The target is a bacterial protein annotated as containing a transposase IS30-like helix-turn-helix domain, and the sequence here may be only one domain of it. Its site is mostly helical, with hydrophobic and aromatic patches bordered by charged side chains.

Target: MATYPSLVKKRMRTFYRSLNERDRRHYAAIEALKLGHGGIGYISQVLGCDQKTISREITELESDIEPSDPLRKKEEAVNA

Starting nanobody (VHH): QVQLVESGGGLVQPGGSLRLSCAASGITGRVLFMGWYRQAPGKQRELVARSYTGRITEYADSVKGRFTISRDNDKSTVYLQMNSLKPEDTAVYYCNIDEFIRRRGVTVESWGQGTQVTVSS

This is the structural model for those sequences.
Amino acid sequence: MATYPSLVKKRMRTFYRSLNERDRRHYAAIEALKLGHGGIGYISQVLGCDQKTISREITELESDIEPSDPLRKKEEAVNA
Amino acid sequence: QVQLVESGGGLVQPGGSLRLSCAASGITGRVLFMGWYRQAPGKQRELVARSYTGRITEYADSVKGRFTISRDNDKSTVYLQMNSLKPEDTAVYYCNIDEFIRRRGVTVESWGQGTQVTVSS
């Protein structure tokens, strides 16, 4: 459903390429999460990055996993 | 419901500086980003700057090196420091936030009412 104009996609690609590898994954994940259903596939197409990489990074964003923190921070009723 | 209150706009001479603030309240989801857009009369709204979770910042090419986006530690306020202002920066500046509501599986986009910035000699 989300269809970005060509100018927006070009700006996103330019910004994406200016980032180091870790920040590229993070940026792609946030943009995919914003779009909701189908966002991973669309952002993968727009940015040219791997869908599995985006999916994994989204899981980490939702979990807020850090070496010194609990494994997850999600709410127990989130899927009810 | 998220409420966004912008402040700091005004009239300034070319070369001058302004600092915009946007205070958010009512955040219930996970903040994906906060940022600033602007819209000049007769033009489409355009991205100025975004501060993503994870400390990533994005700027429009036209403002790089002159504008700096920042957030306070509790992520409830975002700022835009605007230096070396030019007449083409004249616009209404809007604060924007996107949050992910995990329980609903959706993102929610919220906008402020805008603050006028006028750069004129």

Numbering runs sequentially along each chain, without an antibody scheme. All structures and binding effects here are a model's predictions, plausible but unmeasured. Each variant is made from, and compared with, the best design so far, called the parent.

## Variant 1

The binder takes lysine in place of Arg50 and isoleucine in place of Tyr52, both in CDR2. Arg50 forms a salt bridge with target Glu31, near target Lys34; Tyr52 hydrogen-bonds to the same glutamate and lies against target Tyr27 and Ile30. Predicted binding is far weaker, with no reliable pose. Disturbing both partners of Glu31 may be the cause.

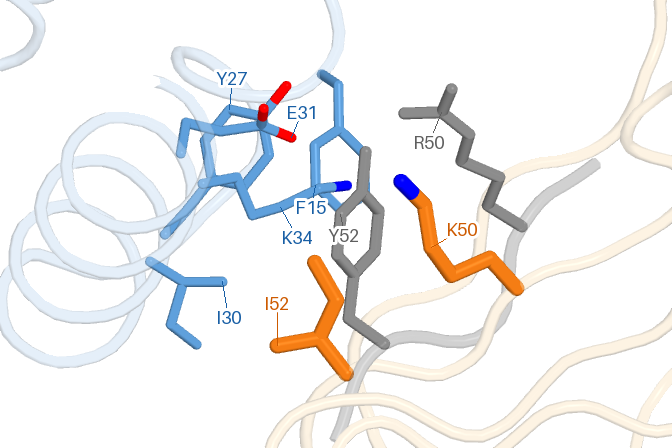
Isoleucine at 52 and lysine at 50 near target Tyr27, Ile30 and Glu31, with old side chains gray, new ones orange and target residues blue. Each close-up shows one of several predicted models, with close polar atoms joined by dashes; the text counts only contacts that most of the models share.

## Variant 2

Threonine in place of Leu32, a CDR1 residue touching target Leu33, accompanies lysine in place of Arg50. This is expected to be a much weaker binder, and its placement is uncertain. Either the smaller hydrophobic surface or lysine's shorter reach could be responsible.

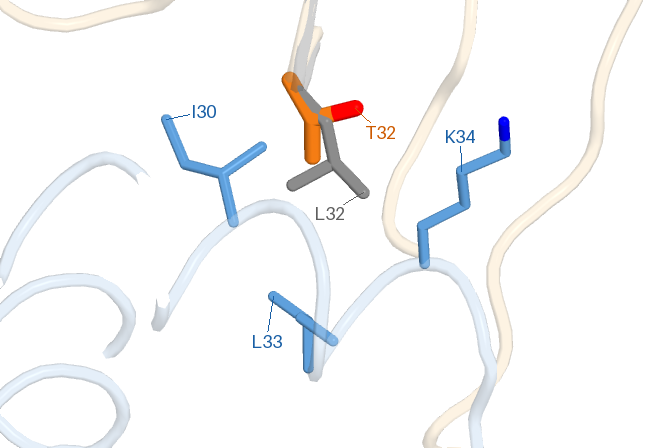
Threonine at 32, overlaid on the parent's pose, near target Ile30, Leu33 and Lys34.

## Variant 3

Next come aspartate in place of Phe33, which rests on target Lys34, and tryptophan in place of Tyr52. The pair is predicted to be severely damaging, leaving no dependable complex. Aspartate could complement lysine's charge, but probably cannot replace a ring against its hydrocarbon stem; tryptophan also lacks tyrosine's hydroxyl.

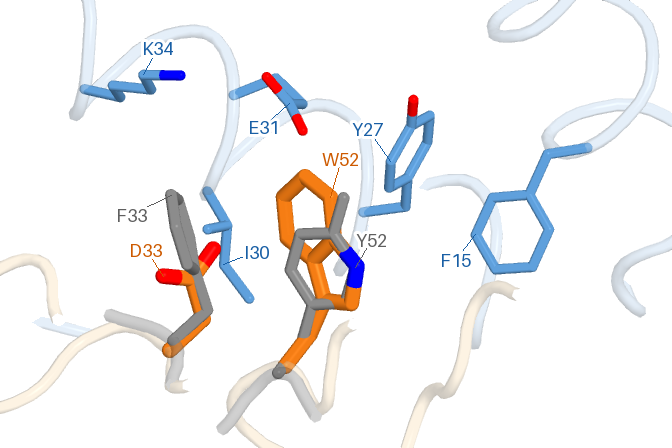
Tryptophan at 52 and aspartate at 33, overlaid on the parent's pose, near target Tyr27, Glu31 and Lys34.

## Variant 4

Asparagine in place of Arg30 alters a CDR1 residue that hydrogen-bonds to the backbone of target Leu61. The variant is predicted to bind far more weakly. No trustworthy pose emerges, so the contacts cannot establish why.

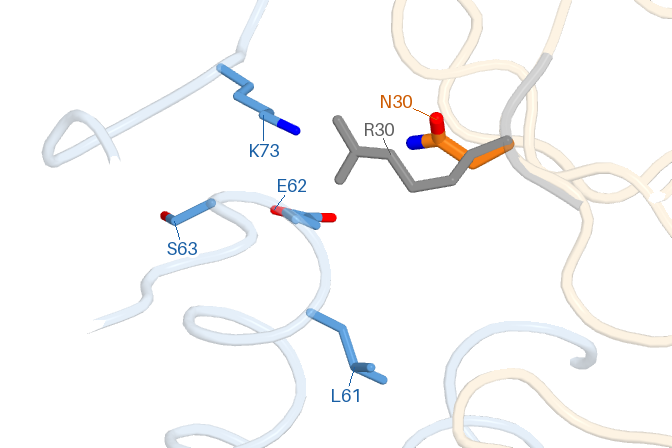
Asparagine at 30, overlaid on the parent's pose, near target Leu61 and Glu62.

## Variant 5

CDR3 receives tyrosine in place of Phe100, which touches target Leu33, and arginine in place of Gly105, which has no steady contact. The variant is predicted to bind more tightly and becomes the parent. Tyr100 keeps the leucine contact while packing against and hydrogen-bonding to target Glu62, and Arg105 forms a salt bridge with that glutamate. Engaging this acid likely explains the gain, though the two contributions cannot be separated.

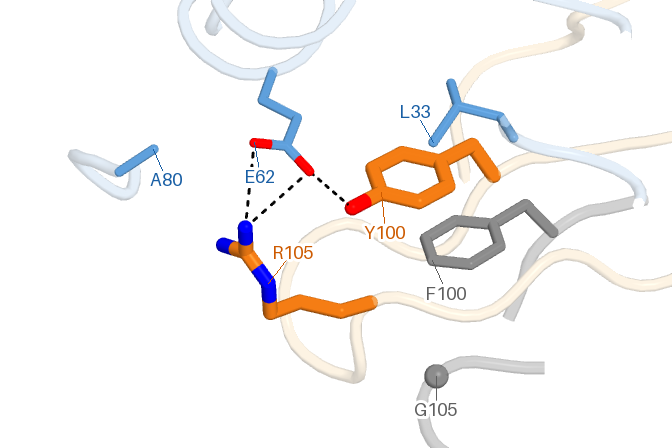
Tyrosine at 100 and arginine at 105 with target Leu33 and Glu62.

## Variant 6

Valine in place of Ile27, a CDR1 residue without steady contact, joins threonine in place of Tyr52. Much weaker binding is expected, and the pose is unresolved. Threonine keeps a hydroxyl but is probably too short to span target Tyr27, Ile30 and Glu31.

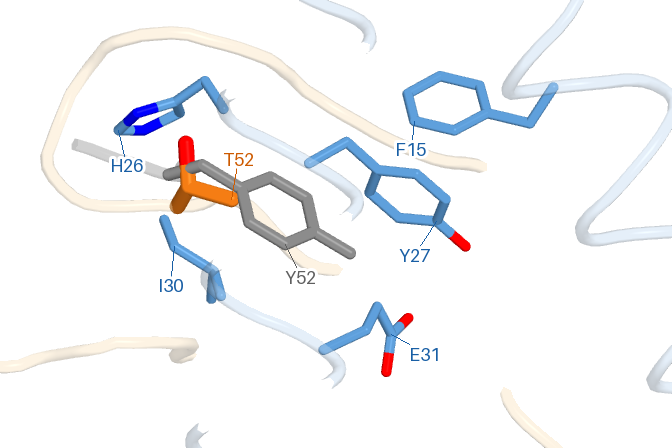
Threonine at 52 near target Tyr27, Ile30 and Glu31.

## Variant 7

Serine in place of Arg55 changes a CDR2 residue with no steady target contact. The substitution is predicted to be tolerated, and the parent stays. Serine makes no lasting contact either, and binder Arg102 loses a hydrogen bond to the backbone of target Glu62 at no evident cost.

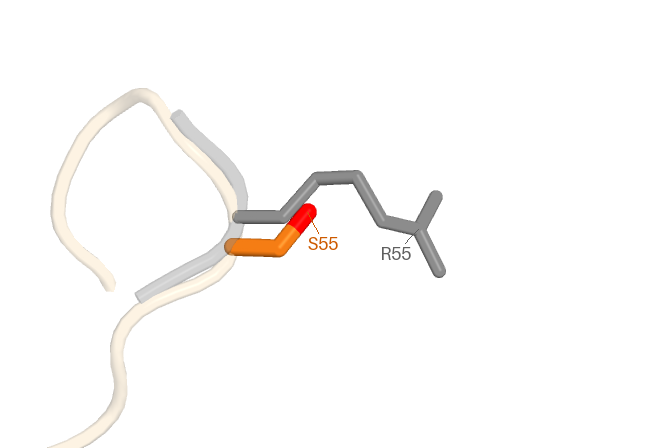
Serine at 55, with no target residue close enough to draw.

## Variant 8

Isoleucine in place of Arg30 revisits the hydrogen bond to target Leu61. Predicted binding is about the same, so the parent stands. Isoleucine has no steady contact, suggesting the bond is dispensable in this parent. Its loss alone may therefore not explain the earlier asparagine result.

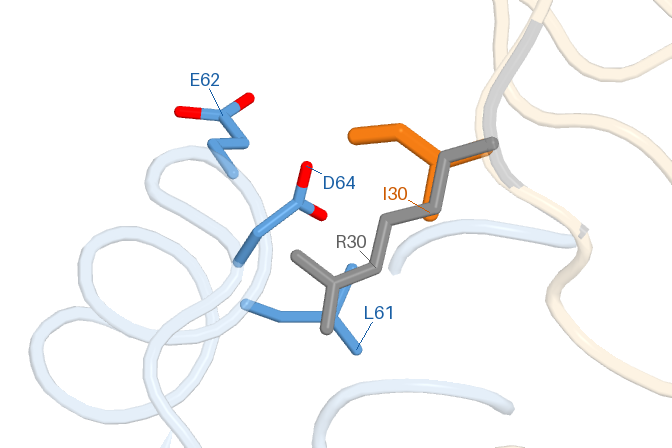
Isoleucine at 30 near target Leu61, Glu62 and Asp64, with the old binder overlaid on the new pose.

## Variant 9

CDR1 takes threonine in place of Gly29, which has no regular target partner. This is expected to be an equally good binder and is not kept. The pose shifts, but threonine finds no partner either.

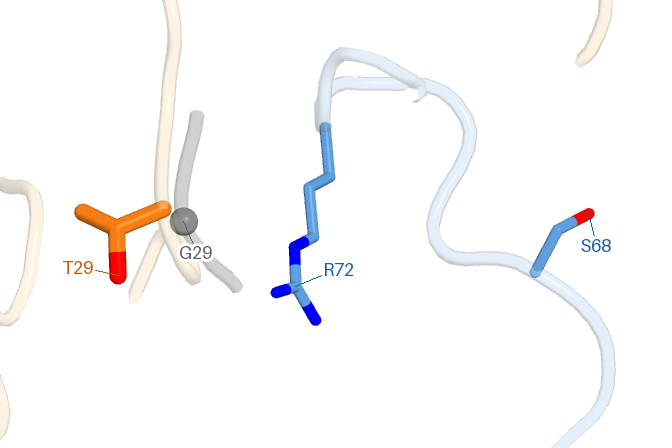
Threonine at 29 near target Ser68 and Arg72.

## Variant 10

Arginine in place of Gly54, which only grazes target Asp23 and His26, is paired with serine in place of Arg55. Together they are predicted to be neutral, and neither is retained. Arg54 lies against His26 and pairs with target Glu57, but approaches the like charge of target Arg22. Binder Thr53 gains a hydrogen bond to His26 while leaving target Ile30, and binder Arg30 and Tyr100 reach target Ile65. Gains and losses may cancel.

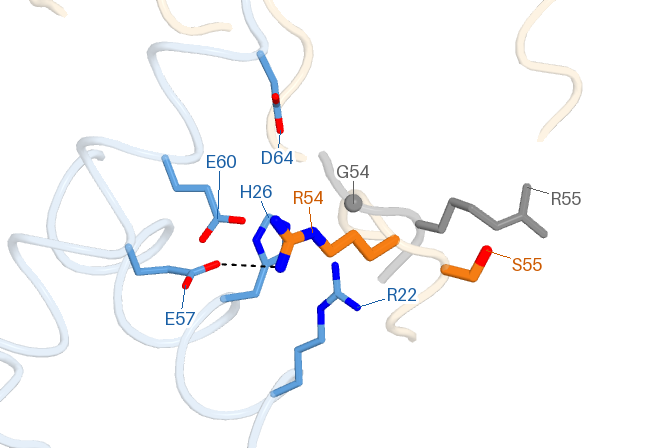
Arginine at 54 and serine at 55 near target Arg22, His26 and Glu57.

## Variant 11

Glutamine in place of Gly29 comes with alanine in place of Arg102, which touches target Glu62 and hydrogen-bonds to its backbone. Little change in binding is predicted, and the parent remains. Neither new residue makes steady contact, while binder Arg30 gains a bond to the backbone of target Ile65. Arg102 appears nonessential here.

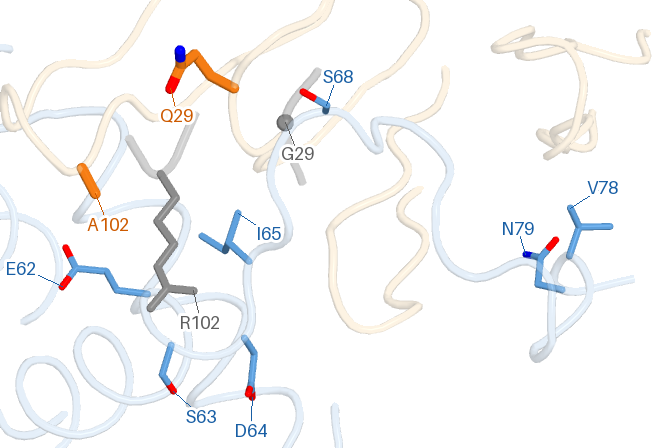
Alanine at 102 and glutamine at 29 near target Glu62, Ile65 and Ser68.

## Variant 12

Histidine in place of Ile56 alters the CDR2 residue nestled among target Phe15, Leu19, Asp23 and His26. With it comes phenylalanine in place of Arg103, which has no steady contact. The variant is predicted to bind far more weakly and cannot be placed reliably. A polar ring may fit this partly hydrophobic hollow poorly.

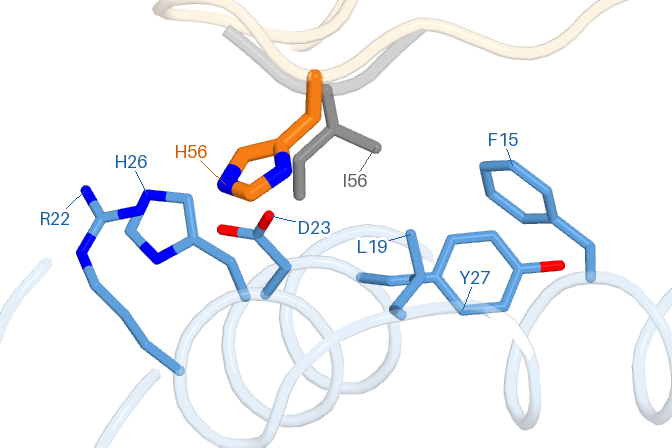
Histidine at 56, overlaid on the parent's pose, among target Phe15, Leu19, Asp23 and His26.

## Variant 13

The binder takes glycine in place of Leu32, which now touches target Ile30 and Leu33, and serine in place of Ile56. The prediction is for a much weaker binder, without a settled pose. Both substitutions strip away hydrophobic bulk, plausibly leaving gaps.

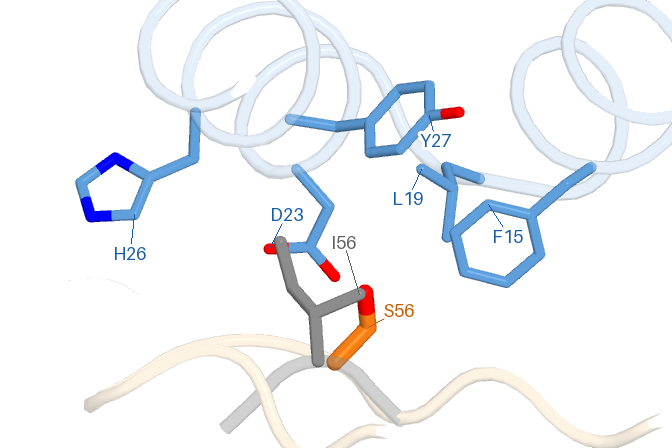
Serine at 56, overlaid on the parent's pose, near target Phe15, Leu19 and Tyr27.

## Variant 14

Tryptophan in place of Met34 in CDR1 and threonine in place of Val106 in CDR3 change two residues without steady target contacts. The pair is predicted to be advantageous and is carried forward. Thr106 hydrogen-bonds to the backbone of target Leu33, Lys34 and Gly36, perhaps capping the helix end. Trp34 makes no steady contact but could act indirectly. The pose shifts: binder Thr53 and Arg55 gain contacts with target His26, and binder Arg30 trades target Leu61 for Ile65.

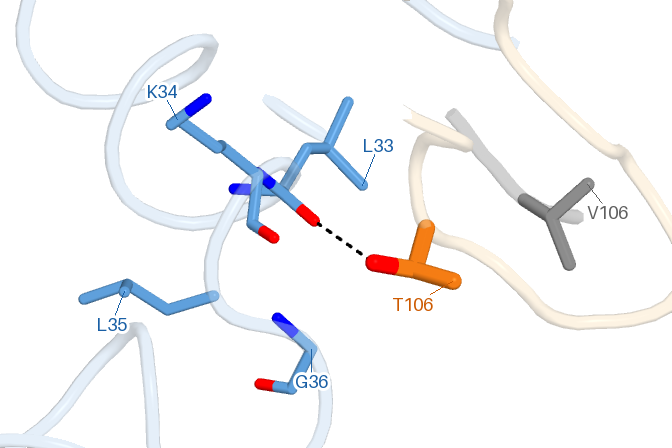
Threonine at 106 beside target Leu33, Lys34 and Gly36.

## Variant 15

Lysine in place of Arg50, a partner of target Glu31, is combined with tryptophan in place of Tyr100, which touches target Leu33, Glu62 and Ile65 and hydrogen-bonds to Glu62. Binding is expected to be far weaker. Trp100 keeps the packing but loses the hydrogen bond, while Lys50 loses the salt bridge and stays near target Lys34. Binder Thr106 also loses backbone bonds, and binder Glu109 its salt bridge with Lys34. Packing alone seems unable to replace these polar links.

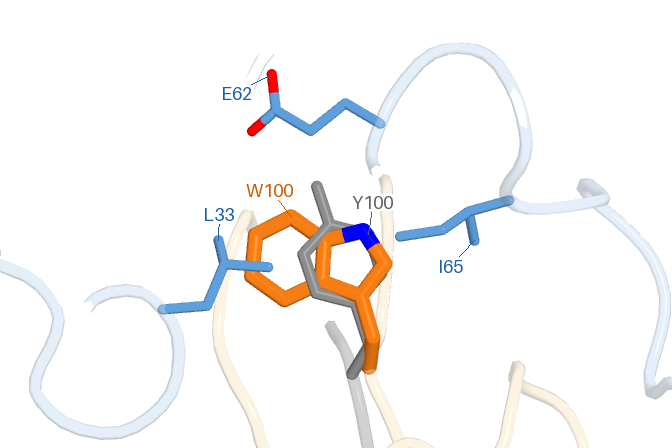
Tryptophan at 100 with target Leu33, Glu62 and Ile65.

## Variant 16

Serine in place of Tyr52 and proline in place of Ile56 change two residues that both touch target Tyr27. This is predicted to be very damaging, and no credible pose results. Both probably cover less of the target, and proline may also distort CDR2.

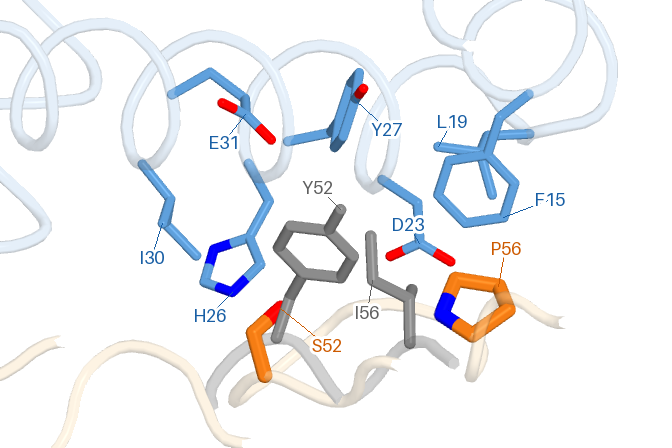
Proline at 56 and serine at 52, overlaid on the parent's pose, near target Leu19, Tyr27 and Glu31.

## Variant 17

Phenylalanine in place of Glu58 changes a CDR2 residue that forms a salt bridge with target Arg11 and touches target Phe15. Serine in place of Val108, a CDR3 residue without steady contact, comes alongside. The variant is expected to be a stronger binder and takes over as parent. Phe58 lies against both Arg11 and Phe15, while Ser108 makes no steady contact. Aromatic packing may be worth more than the salt bridge, although serine could contribute indirectly.

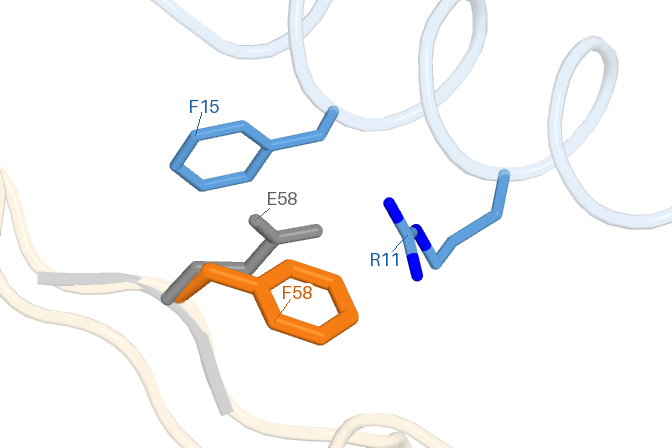
Phenylalanine at 58 with target Arg11 and Phe15.

## Variant 18

Asparagine in place of Tyr52 and proline in place of Tyr100 change the hydrogen-bond partners of target Glu31 and Glu62, respectively. Far weaker binding is predicted, with no well-defined pose. The likely cost is the loss of two rings that each combine packing with a bond to an acid.

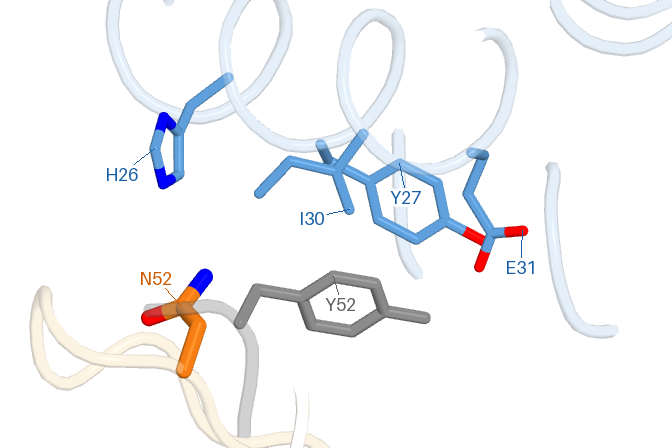
Asparagine at 52, overlaid on the parent's pose, near target Tyr27, Ile30 and Glu31.

## Variant 19

Glycine in place of Asp98 removes a CDR3 side chain that forms a salt bridge with target Lys34. The variant is predicted to bind more tightly and is kept. Gly98 has no steady contact, but binder Thr107 gains a backbone-to-backbone hydrogen bond with target Leu33, and binder Glu109 now lies against Lys34. Binder Ile56 loses touch with target Phe15. Glycine may let CDR3 settle closer, while Glu109 still balances the lysine's charge.

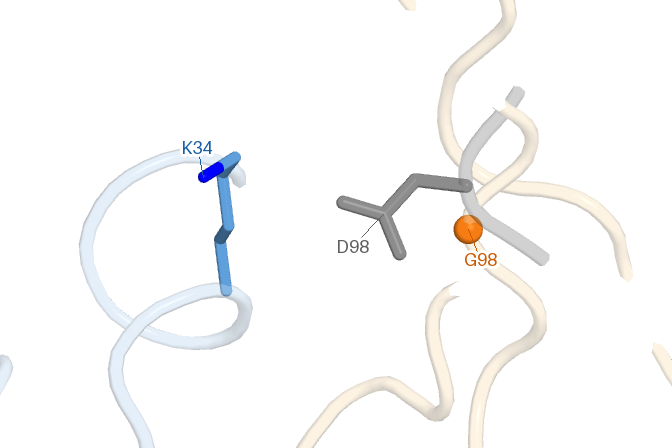
Glycine at 98 near target Lys34.

## The best design

Variant 19 is the best overall, predicted to bind far more tightly than the start, with a confidently modelled interface. It carries Trp34, Phe58, Gly98, Tyr100, Arg105, Thr106 and Ser108.

Final sequence: QVQLVESGGGLVQPGGSLRLSCAASGITGRVLFWGWYRQAPGKQRELVARSYTGRITFYADSVKGRFTISRDNDKSTVYLQMNSLKPEDTAVYYCNIGEYIRRRRTTSESWGQGTQVTVSS

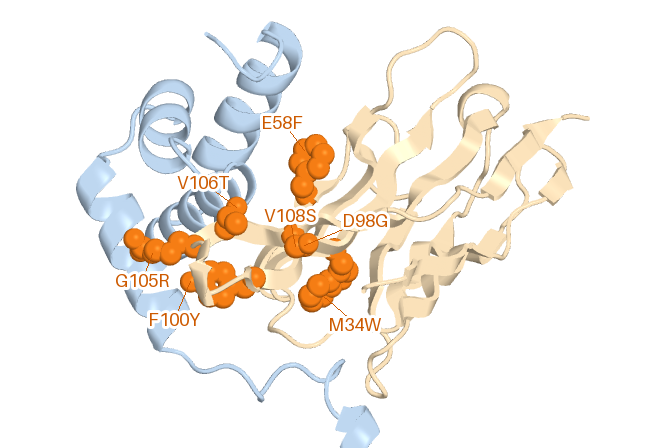
The final complex, with the target pale blue, the binder pale orange and side chains that differ from the start as orange spheres.

## What the target wants

In CDR2, the predictions favor arginine at 50 and tyrosine at 52 to engage target Glu31, a hydrophobic side chain at 56 against target Leu19 and Tyr27, and an aromatic ring at 58 against target Phe15. In CDR3, they favor tyrosine at 100 and arginine at 105 for target Glu62, threonine at 106 for the backbone around target Leu33, and glycine at 98. Binder Phe33, Thr107 and Glu109 surround target Lys34.

The predictions discourage replacing binder Arg50, Tyr52, Ile56 or Tyr100, or shrinking Leu32, although each such substitution is tested only in a pair. Binder positions 29, 54, 55 and 102 look more permissive, while position 30 accepts isoleucine in one parent and rejects asparagine in another. Salt bridges are not all worth keeping: those from binder positions 58 and 98 both disappear in variants predicted to bind more tightly.